The binder in this story covers a mostly hydrophobic patch on a blue (type 1) copper domain-containing protein from Gemmatimonadota. The patch runs across neighbouring beta strands and their adjoining loops, where proline, valine and aromatic side chains sit beside an exposed aspartate. The binder is an antibody Fv, made of heavy chain (HC) and light chain (LC) variable domains.

Target sequence: MGRLLALLATIVLFAGCGGHDVSGPMAPESAAVSMPGFSFTPFTTTIVVGETVTYDFPAESHNVIFAKVTGAPADIQETTNQKVTRSFLTAGTFPYDCTIHPGMSAVVVVR

Starting binder: VH: DVQLQESGPGLVKPSQSLSLTCSVTGYSITSGYYWSWIRQFPGNKLEWMGYISFDGDTYFNPSLKSRFSITRDTSKNQFFLKLNSVTTEDTATYYCTRNHDFGGALAFWGQGTSVTVSS VL: DIQLTQTTSSLSASLGDRVTISCRASQDVDIFLNWYQQKPDGTVKLLIYYASVLESGVPSRFTASGSGRDYSLAISNLEQEDIATYFCQQDNSKPYTFGGGTKLEIK

Backbone model:
Amino acid sequence: MGRLLALLATIVLFAGCGGHDVSGPMAPESAAVSMPGFSFTPFTTTIVVGETVTYDFPAESHNVIFAKVTGAPADIQETTNQKVTRSFLTAGTFPYDCTIHPGMSAVVVVR
Amino acid sequence: DVQLQESGPGLVKPSQSLSLTCSVTGYSITSGYYWSWIRQFPGNKLEWMGYISFDGDTYFNPSLKSRFSITRDTSKNQFFLKLNSVTTEDTATYYCTRNHDFGGALAFWGQGTSVTVSS
Amino acid sequence: DIQLTQTTSSLSASLGDRVTISCRASQDVDIFLNWYQQKPDGTVKLLIYYASVLESGVPSRFTASGSGRDYSLAISNLEQEDIATYFCQQDNSKPYTFGGGTKLEIK
């Protein structure tokens, strides 16, 4: 109990710097999507009704075009080098793609 | 509007090669998507055979081993099935398909062409 | 390979009925489960993709749900045009595979 407990206490103090790369403001963010190698990462983003997804656009130009499913948020037109958020107010499955790059697609599942 | 149409011989003798053509109109096969072959055996079982992608990459169902290939002629906007050393077990209706804008679902299907392997 | 099992190979129902067709996967296929309708003339149409998303132009009386290994397609208010065979198909893992089909007849 002694030496191991002391090491765990020390680790907790240094771990207070966090284990996540949060590139936006400290506002409540439910999920983030990055676009490495002409893909959306992660492919499936799972959130709860009322939460947001942050799309982190790289230097390569992309868009985010949602399938015409009731409750899908507005499309994101061609964008580079910025973060854009979308709120999902309806439970459901919301596919999207980049119409600029064939086969670049993903999905948001809202519970 | 995208349309796919299969063509080829309806009868092939055992041990010969089966060759089928999928003619695509309304979209260039080099501009996007995955272009696939599906077959349906007597008794309705469906088998996904493989694809050729818009950039020419292929994947073939391991069940077909080295007998099966997909090629294309981009100038004619066509892609092809070749199945070597056929037996009566290759008797089926053959379909060509294109995937969906959102993932790998098969959004467009040709009408199908019936192929019988018989002496 | 992932096996898909449709335990009901044929089913008979009346116009206006609601029917449910089941599909079980041999392992988790997440949302990567699709449904197709094959008419008696052999024509095939996509109905549902991503387990639950209705394809454009498909009537809203078609619905689907499921996750993990268990999936279902429901058809409400059956019409004569619904006489067909219904297949599930997974695109989670290559090679992609189909269920054995469920033939629907209207009596």

Every structure and outcome here comes from computation, and no affinity has been measured. Numbering runs sequentially along each chain rather than following an antibody scheme. Binder residues carry HC or LC, and residues without a prefix belong to the target.

At the start, HC Phe102 in CDR-H3 rests against Ala67, Pro95, Tyr96 and Asp97, while HC Gly103 makes a backbone hydrogen bond to Ser105. LC Tyr49, LC Tyr50 and LC Val53 gather around Pro95. LC Phe32 meets Phe43, LC Ile31 meets Val107, and LC Tyr50 reaches both. Each mutant is built from and compared with the reference, the best design so far, which is initially the starting binder.

What happens when HC Ser31Val in CDR-H1 is paired with LC Val53Thr in CDR-L2?

Prediction: The pair is expected to be harmful. In the reference, HC Ser31 only grazes Pro102, while LC Val53 sits against Thr93 and Pro95. Threonine keeps valine's shape but swaps a methyl for a hydroxyl, which may suit a proline ring less well. The mutant cannot be placed reliably on the target, so its contacts are unknown and neither mutation can be singled out.

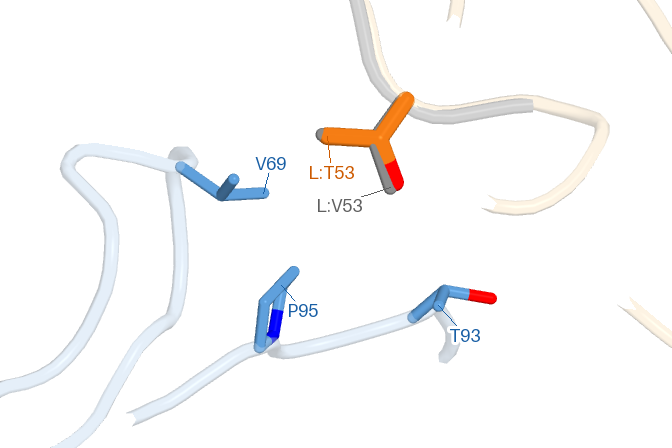
LC Val53Thr, laid onto the reference pose near Val69, Thr93 and Pro95, with the old side chain gray, the new one orange and target residues blue. The close-ups each come from a single predicted structure, whose polar contacts are dashed; some don't hold up in repeat predictions, and the text doesn't count them.

How does HC Phe54Ser in CDR-H2 fare alongside LC Phe32Trp in CDR-L1?

Prediction: These mutations are predicted to destabilize the complex. Beforehand, HC Phe54 brushes Pro102 and LC Phe32 lies against Phe43. Serine removes one ring and tryptophan enlarges the other, perhaps beyond the space available. With no dependable pose for the mutant, that remains a guess.

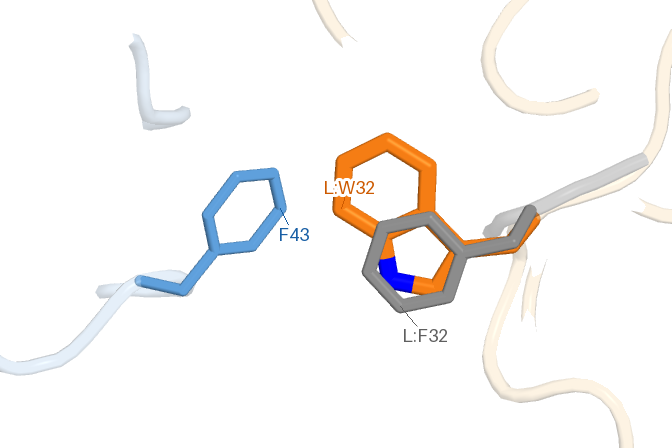
LC Phe32Trp beside Phe43, overlaid on the reference pose.

What do the CDR-H1 neighbours HC Ser31Phe and HC Gly32Lys do together?

Prediction: They are predicted to be harmful. Both original residues are small and sit at the fringe of Pro102. Two bulky replacements could crowd this edge or reshape the loop, though the modelled pose is too uncertain to show either.

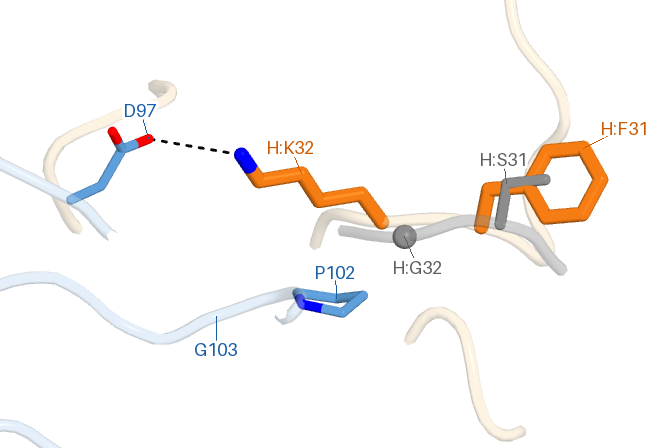
HC Ser31Phe and HC Gly32Lys, shown with Asp97, Pro102 and Gly103.

What is the effect of LC Ile31Val, in CDR-L1, on its own?

Prediction: This mutation is predicted to destabilize the complex. LC Ile31 leans on Val107, and valine is one carbon shorter. The mutant has no trustworthy pose, but a reasonable inference is that this hydrophobic contact needs isoleucine's reach.

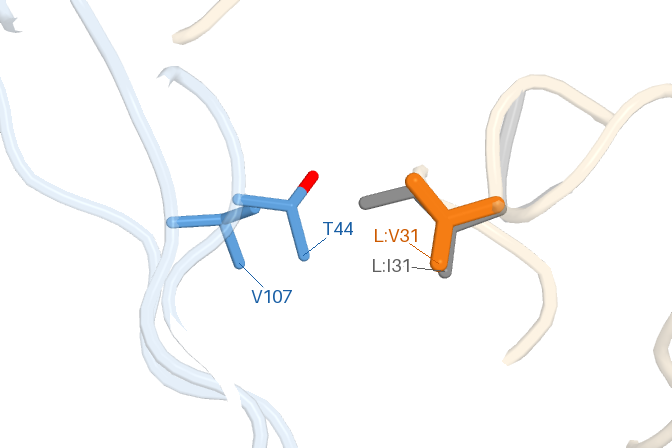
LC Ile31Val near Thr44 and Val107, superimposed on the reference pose.

And if HC Phe102Ile in CDR-H3 accompanies LC Phe32Trp?

Prediction: A harmful result is predicted. HC Phe102 spreads its flat ring over Ala67, Pro95, Tyr96 and Asp97, an area that a smaller, branched isoleucine would probably struggle to cover. The partner of Phe43 changes too, and the pose is again unresolved, so the blame cannot be divided. The starting binder remains the reference.

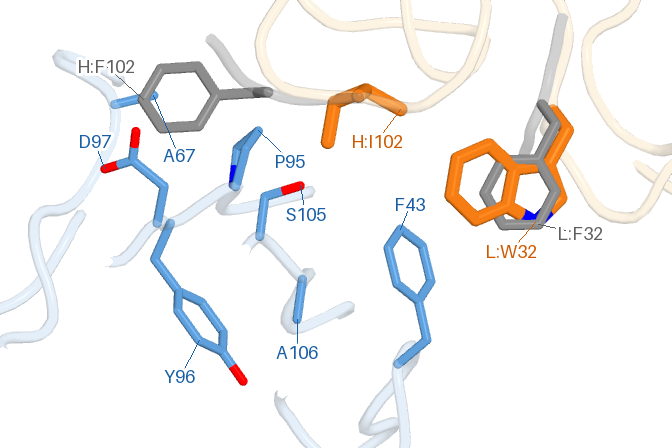
HC Phe102Ile and LC Phe32Trp on the reference pose, with target residues including Phe43, Ala67, Pro95, Tyr96 and Asp97.

What comes of HC Ser31Gly in CDR-H1 with HC Asp101Asn in CDR-H3?

Prediction: The combination is predicted to be helpful, and it becomes the reference. Both positions keep their faint contacts, HC Gly31 with Pro102 and HC Asn101 with Asp97 and Ser105. The new feature is that HC Tyr33 settles against Pro102. Asparagine may relieve repulsion from the negatively charged Asp97, and glycine may let CDR-H1 adjust, but their contributions are not separated.

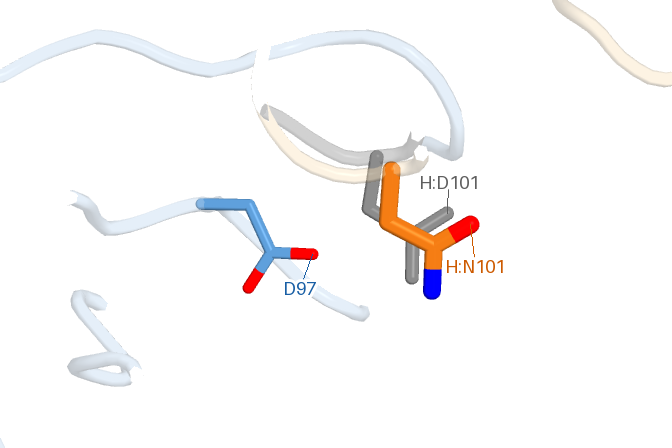
HC Asp101Asn beside Asp97, with the earlier binder laid onto the new pose.

How does the complex respond to HC Asn101Arg?

Prediction: Arginine is predicted to stabilize it greatly. Where asparagine only skimmed Asp97 and Ser105, HC Arg101 lies along Asp97 and forms a salt bridge with it. The pose shifts and HC Gly103 loses its hydrogen bond to Ser105, apparently a price worth paying. Negative, neutral and positive side chains at this position accompany successively better predictions, as one would expect opposite an aspartate. This mutant is the new reference.

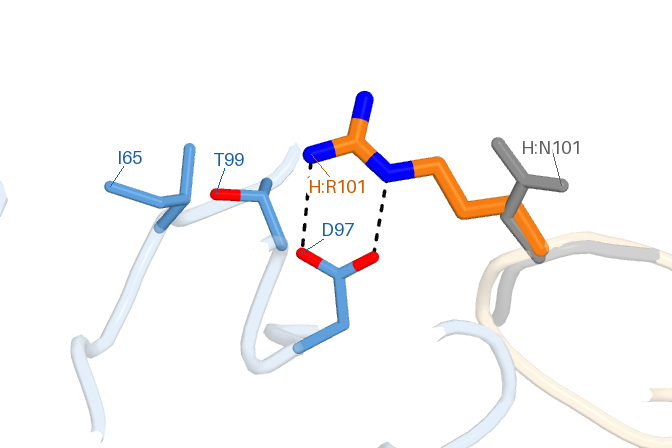
HC Asn101Arg with Ile65, Asp97 and Thr99, the earlier binder overlaid on the new pose.

What about HC Phe54Arg in CDR-H2 plus HC Gly104Phe in CDR-H3?

Prediction: Together they are predicted to stabilize the complex, and both are carried forward. HC Gly104 had no lasting contact, whereas HC Phe104 meets Phe43 in a shifted pose. At HC position 54, neither the old ring nor the new arginine holds a consistent contact. The added aromatic packing is the likelier explanation, although neither mutation is tried alone.

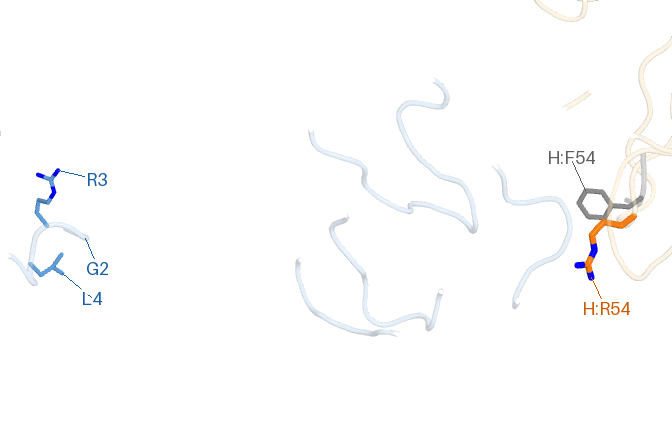
HC Phe54Arg, shown with the target's Gly2, Arg3 and Leu4.

Where do HC Asn99Asp in CDR-H3 and LC Asn92Ser in CDR-L3 lead?

Prediction: The pair is predicted to be harmless, with no real gain. Neither position engages the target consistently before or after, which probably explains why a new charge and a smaller side chain matter so little. The reference stays as it is.

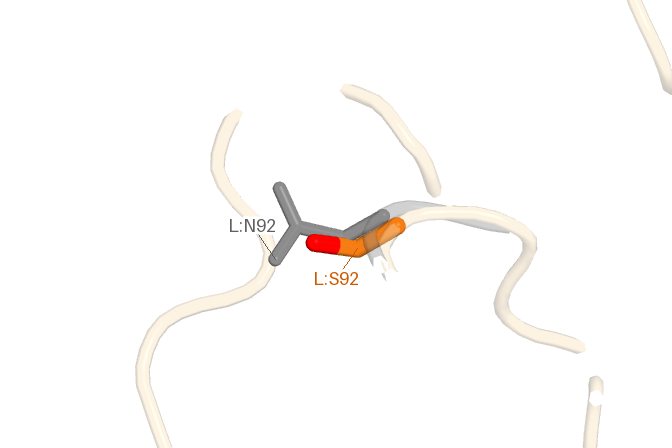
LC Asn92Ser, with no target residue near enough to draw.

What follows from HC Tyr33Gly in CDR-H1 together with LC Ile31Leu?

Prediction: This mutant is predicted to be very harmful. HC Tyr33 covers Pro102 and Gly103 in the reference, and glycine gives up both. LC Ile31, which now rests on Val107 and Val109, becomes a leucine that only brushes Val109 and Arg111. The pose moves as well. Leucine matches isoleucine in size, so branching may matter here, but the missing tyrosine could account for much of the loss.

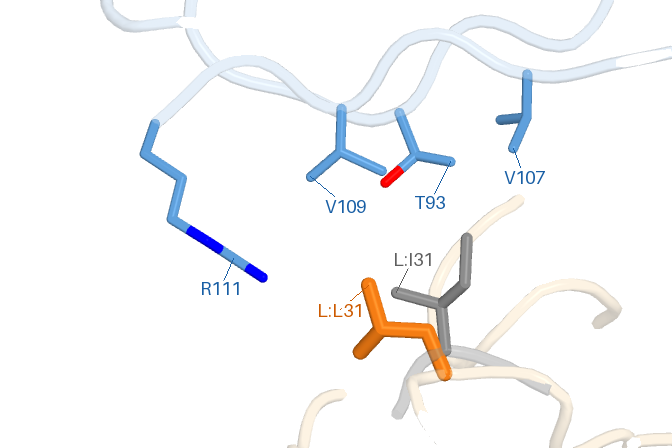
LC Ile31Leu among Thr93, Val107, Val109 and Arg111.

What does HC Gly32Arg do in company with LC Ile31Val?

Prediction: The two are predicted to destabilize the complex severely. HC Gly32 hardly reached Pro102, whereas the arginine presses on it and forms a salt bridge with Asp97. However, HC Tyr33 loses Pro102 and Gly103, and LC Tyr49 loses Pro95. LC Val31 lets go of Val107 and keeps only a glancing touch on Val109. The new salt bridge seems poor compensation for so much lost packing.

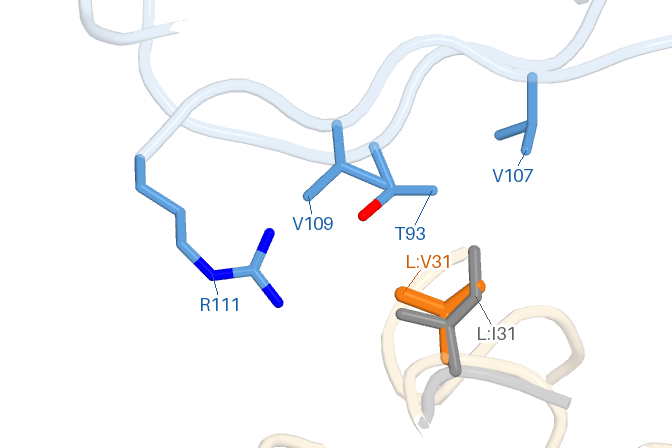
LC Ile31Val, shown with Thr93, Val107, Val109 and Arg111.

How do HC Gly32Ile and HC Phe104Trp work out?

Prediction: A large destabilization is predicted. HC Ile32 gains a firm contact with Pro102, but HC Tyr33 again comes away from Pro102 and Gly103. HC Trp104 fails to keep phenylalanine's hold on Phe43, the pose shifts, and HC Phe102 loses a contact it had acquired with Phe66. Both larger side chains may disturb a fit that was already close.

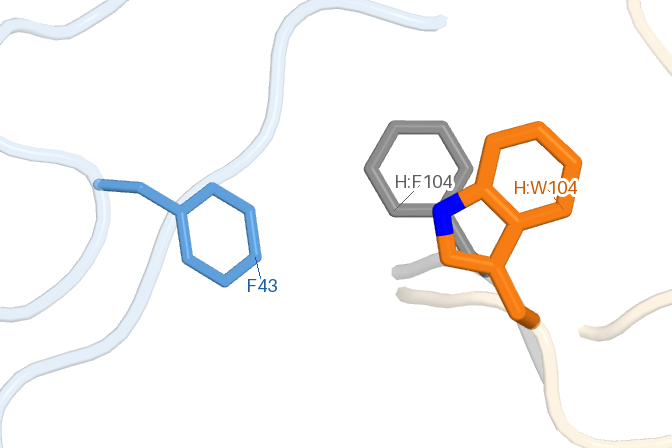
HC Phe104Trp and the target's Phe43.

What is the result of HC Phe102Tyr with the framework mutation LC Tyr49Arg?

Prediction: This pairing is predicted to be highly harmful. HC Tyr102 retains Ala67, Pro95, Tyr96 and Asp97 but loses Phe66, perhaps because its hydroxyl is awkward to accommodate. LC Arg49 makes only slight contact with Pro95, where tyrosine offered a flat ring. LC Ile31 also loses Val107, and LC Tyr50 loses Phe43. Either mutation could be behind this wider loosening.

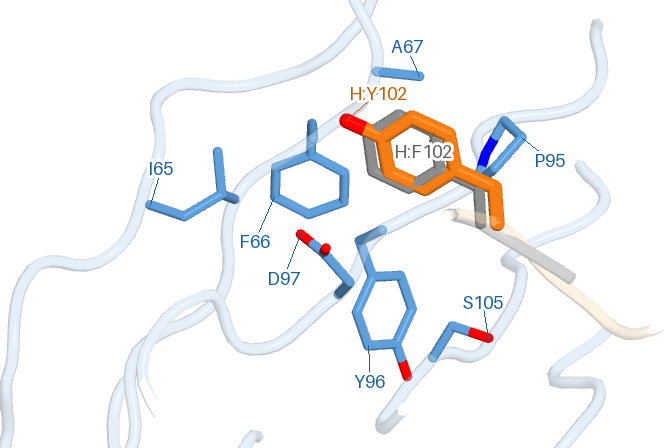
HC Phe102Tyr amid target residues including Phe66, Ala67, Pro95, Tyr96 and Asp97.

What does LC Tyr49Ser do by itself?

Prediction: Serine is predicted to be harmful. The tyrosine rests on Pro95, and its short replacement makes no persistent contact. Aromatic rings pack well against proline, and both this mutant and the arginine one fit the idea that a ring is wanted here.

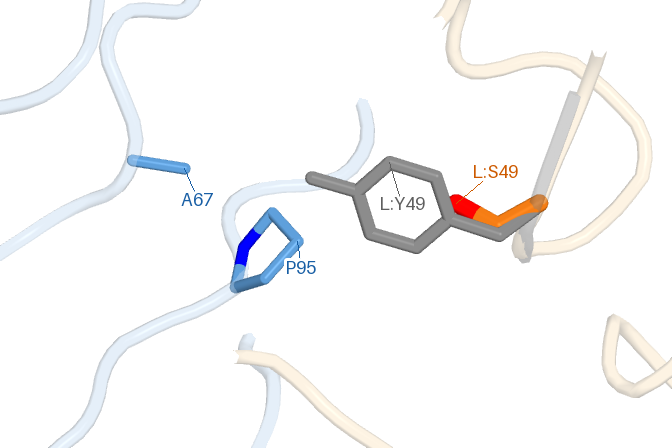
LC Tyr49Ser near Ala67 and Pro95.

What happens when HC Gly32Arg is combined with HC Asn99Asp?

Prediction: The mutant is predicted to destabilize the complex sharply. HC Arg32 again trades glycine's light touch for packing on Pro102 and a salt bridge with Asp97. HC Tyr33 again loses Pro102 and Gly103, and LC Tyr50 leaves Val107. HC position 99 stays out of steady contact, and its aspartate was tolerated in an earlier pair, so suspicion falls on the arginine. A side chain at HC position 32 seems to displace the tyrosine next door.

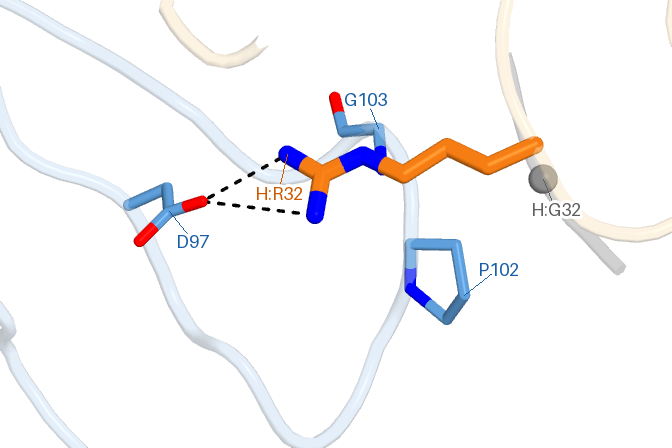
HC Gly32Arg with Asp97, Pro102 and Gly103.

The best design overall is the reference established by HC Phe54Arg and HC Gly104Phe. It also carries HC Ser31Gly and HC Asp101Arg, and its light chain is unchanged. It is predicted to be far better than the start, with a confidently modelled interface.

Final binder: VH: DVQLQESGPGLVKPSQSLSLTCSVTGYSITGGYYWSWIRQFPGNKLEWMGYISRDGDTYFNPSLKSRFSITRDTSKNQFFLKLNSVTTEDTATYYCTRNHRFGFALAFWGQGTSVTVSS VL: DIQLTQTTSSLSASLGDRVTISCRASQDVDIFLNWYQQKPDGTVKLLIYYASVLESGVPSRFTASGSGRDYSLAISNLEQEDIATYFCQQDNSKPYTFGGGTKLEIK

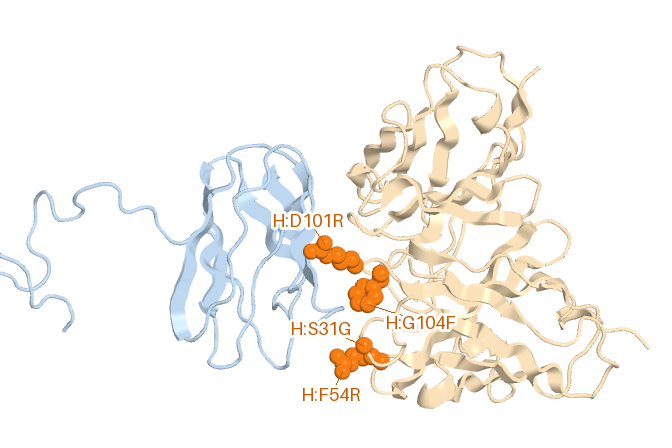
The final complex, with the target pale blue, the binder pale orange and the side chains that differ from the start as orange spheres.

For this target, the predictions favor broad aromatic packing with one well-placed positive charge. Asp97 is best met by arginine at HC position 101, beside HC Phe102, which spans Phe66, Ala67, Pro95, Tyr96 and Asp97. Pro95 takes the rings of LC Tyr49 and LC Tyr50 along with the small hydrophobic LC Val53. Phe43 is covered by HC Phe104, LC Phe32 and LC Tyr50. Val107 and Val109 suit isoleucine at LC position 31, while Pro102 and Gly103 suit HC Tyr33, with glycines just before it.

The predictions argue against shortening LC Ile31 or removing the ring of LC Tyr49, the two losses seen in single mutants. Paired mutations also caution against bulk at HC position 32, tryptophan facing Phe43, and replacing HC Tyr33 or HC Phe102. Even a new salt bridge is unlikely to help if it costs the packing around it.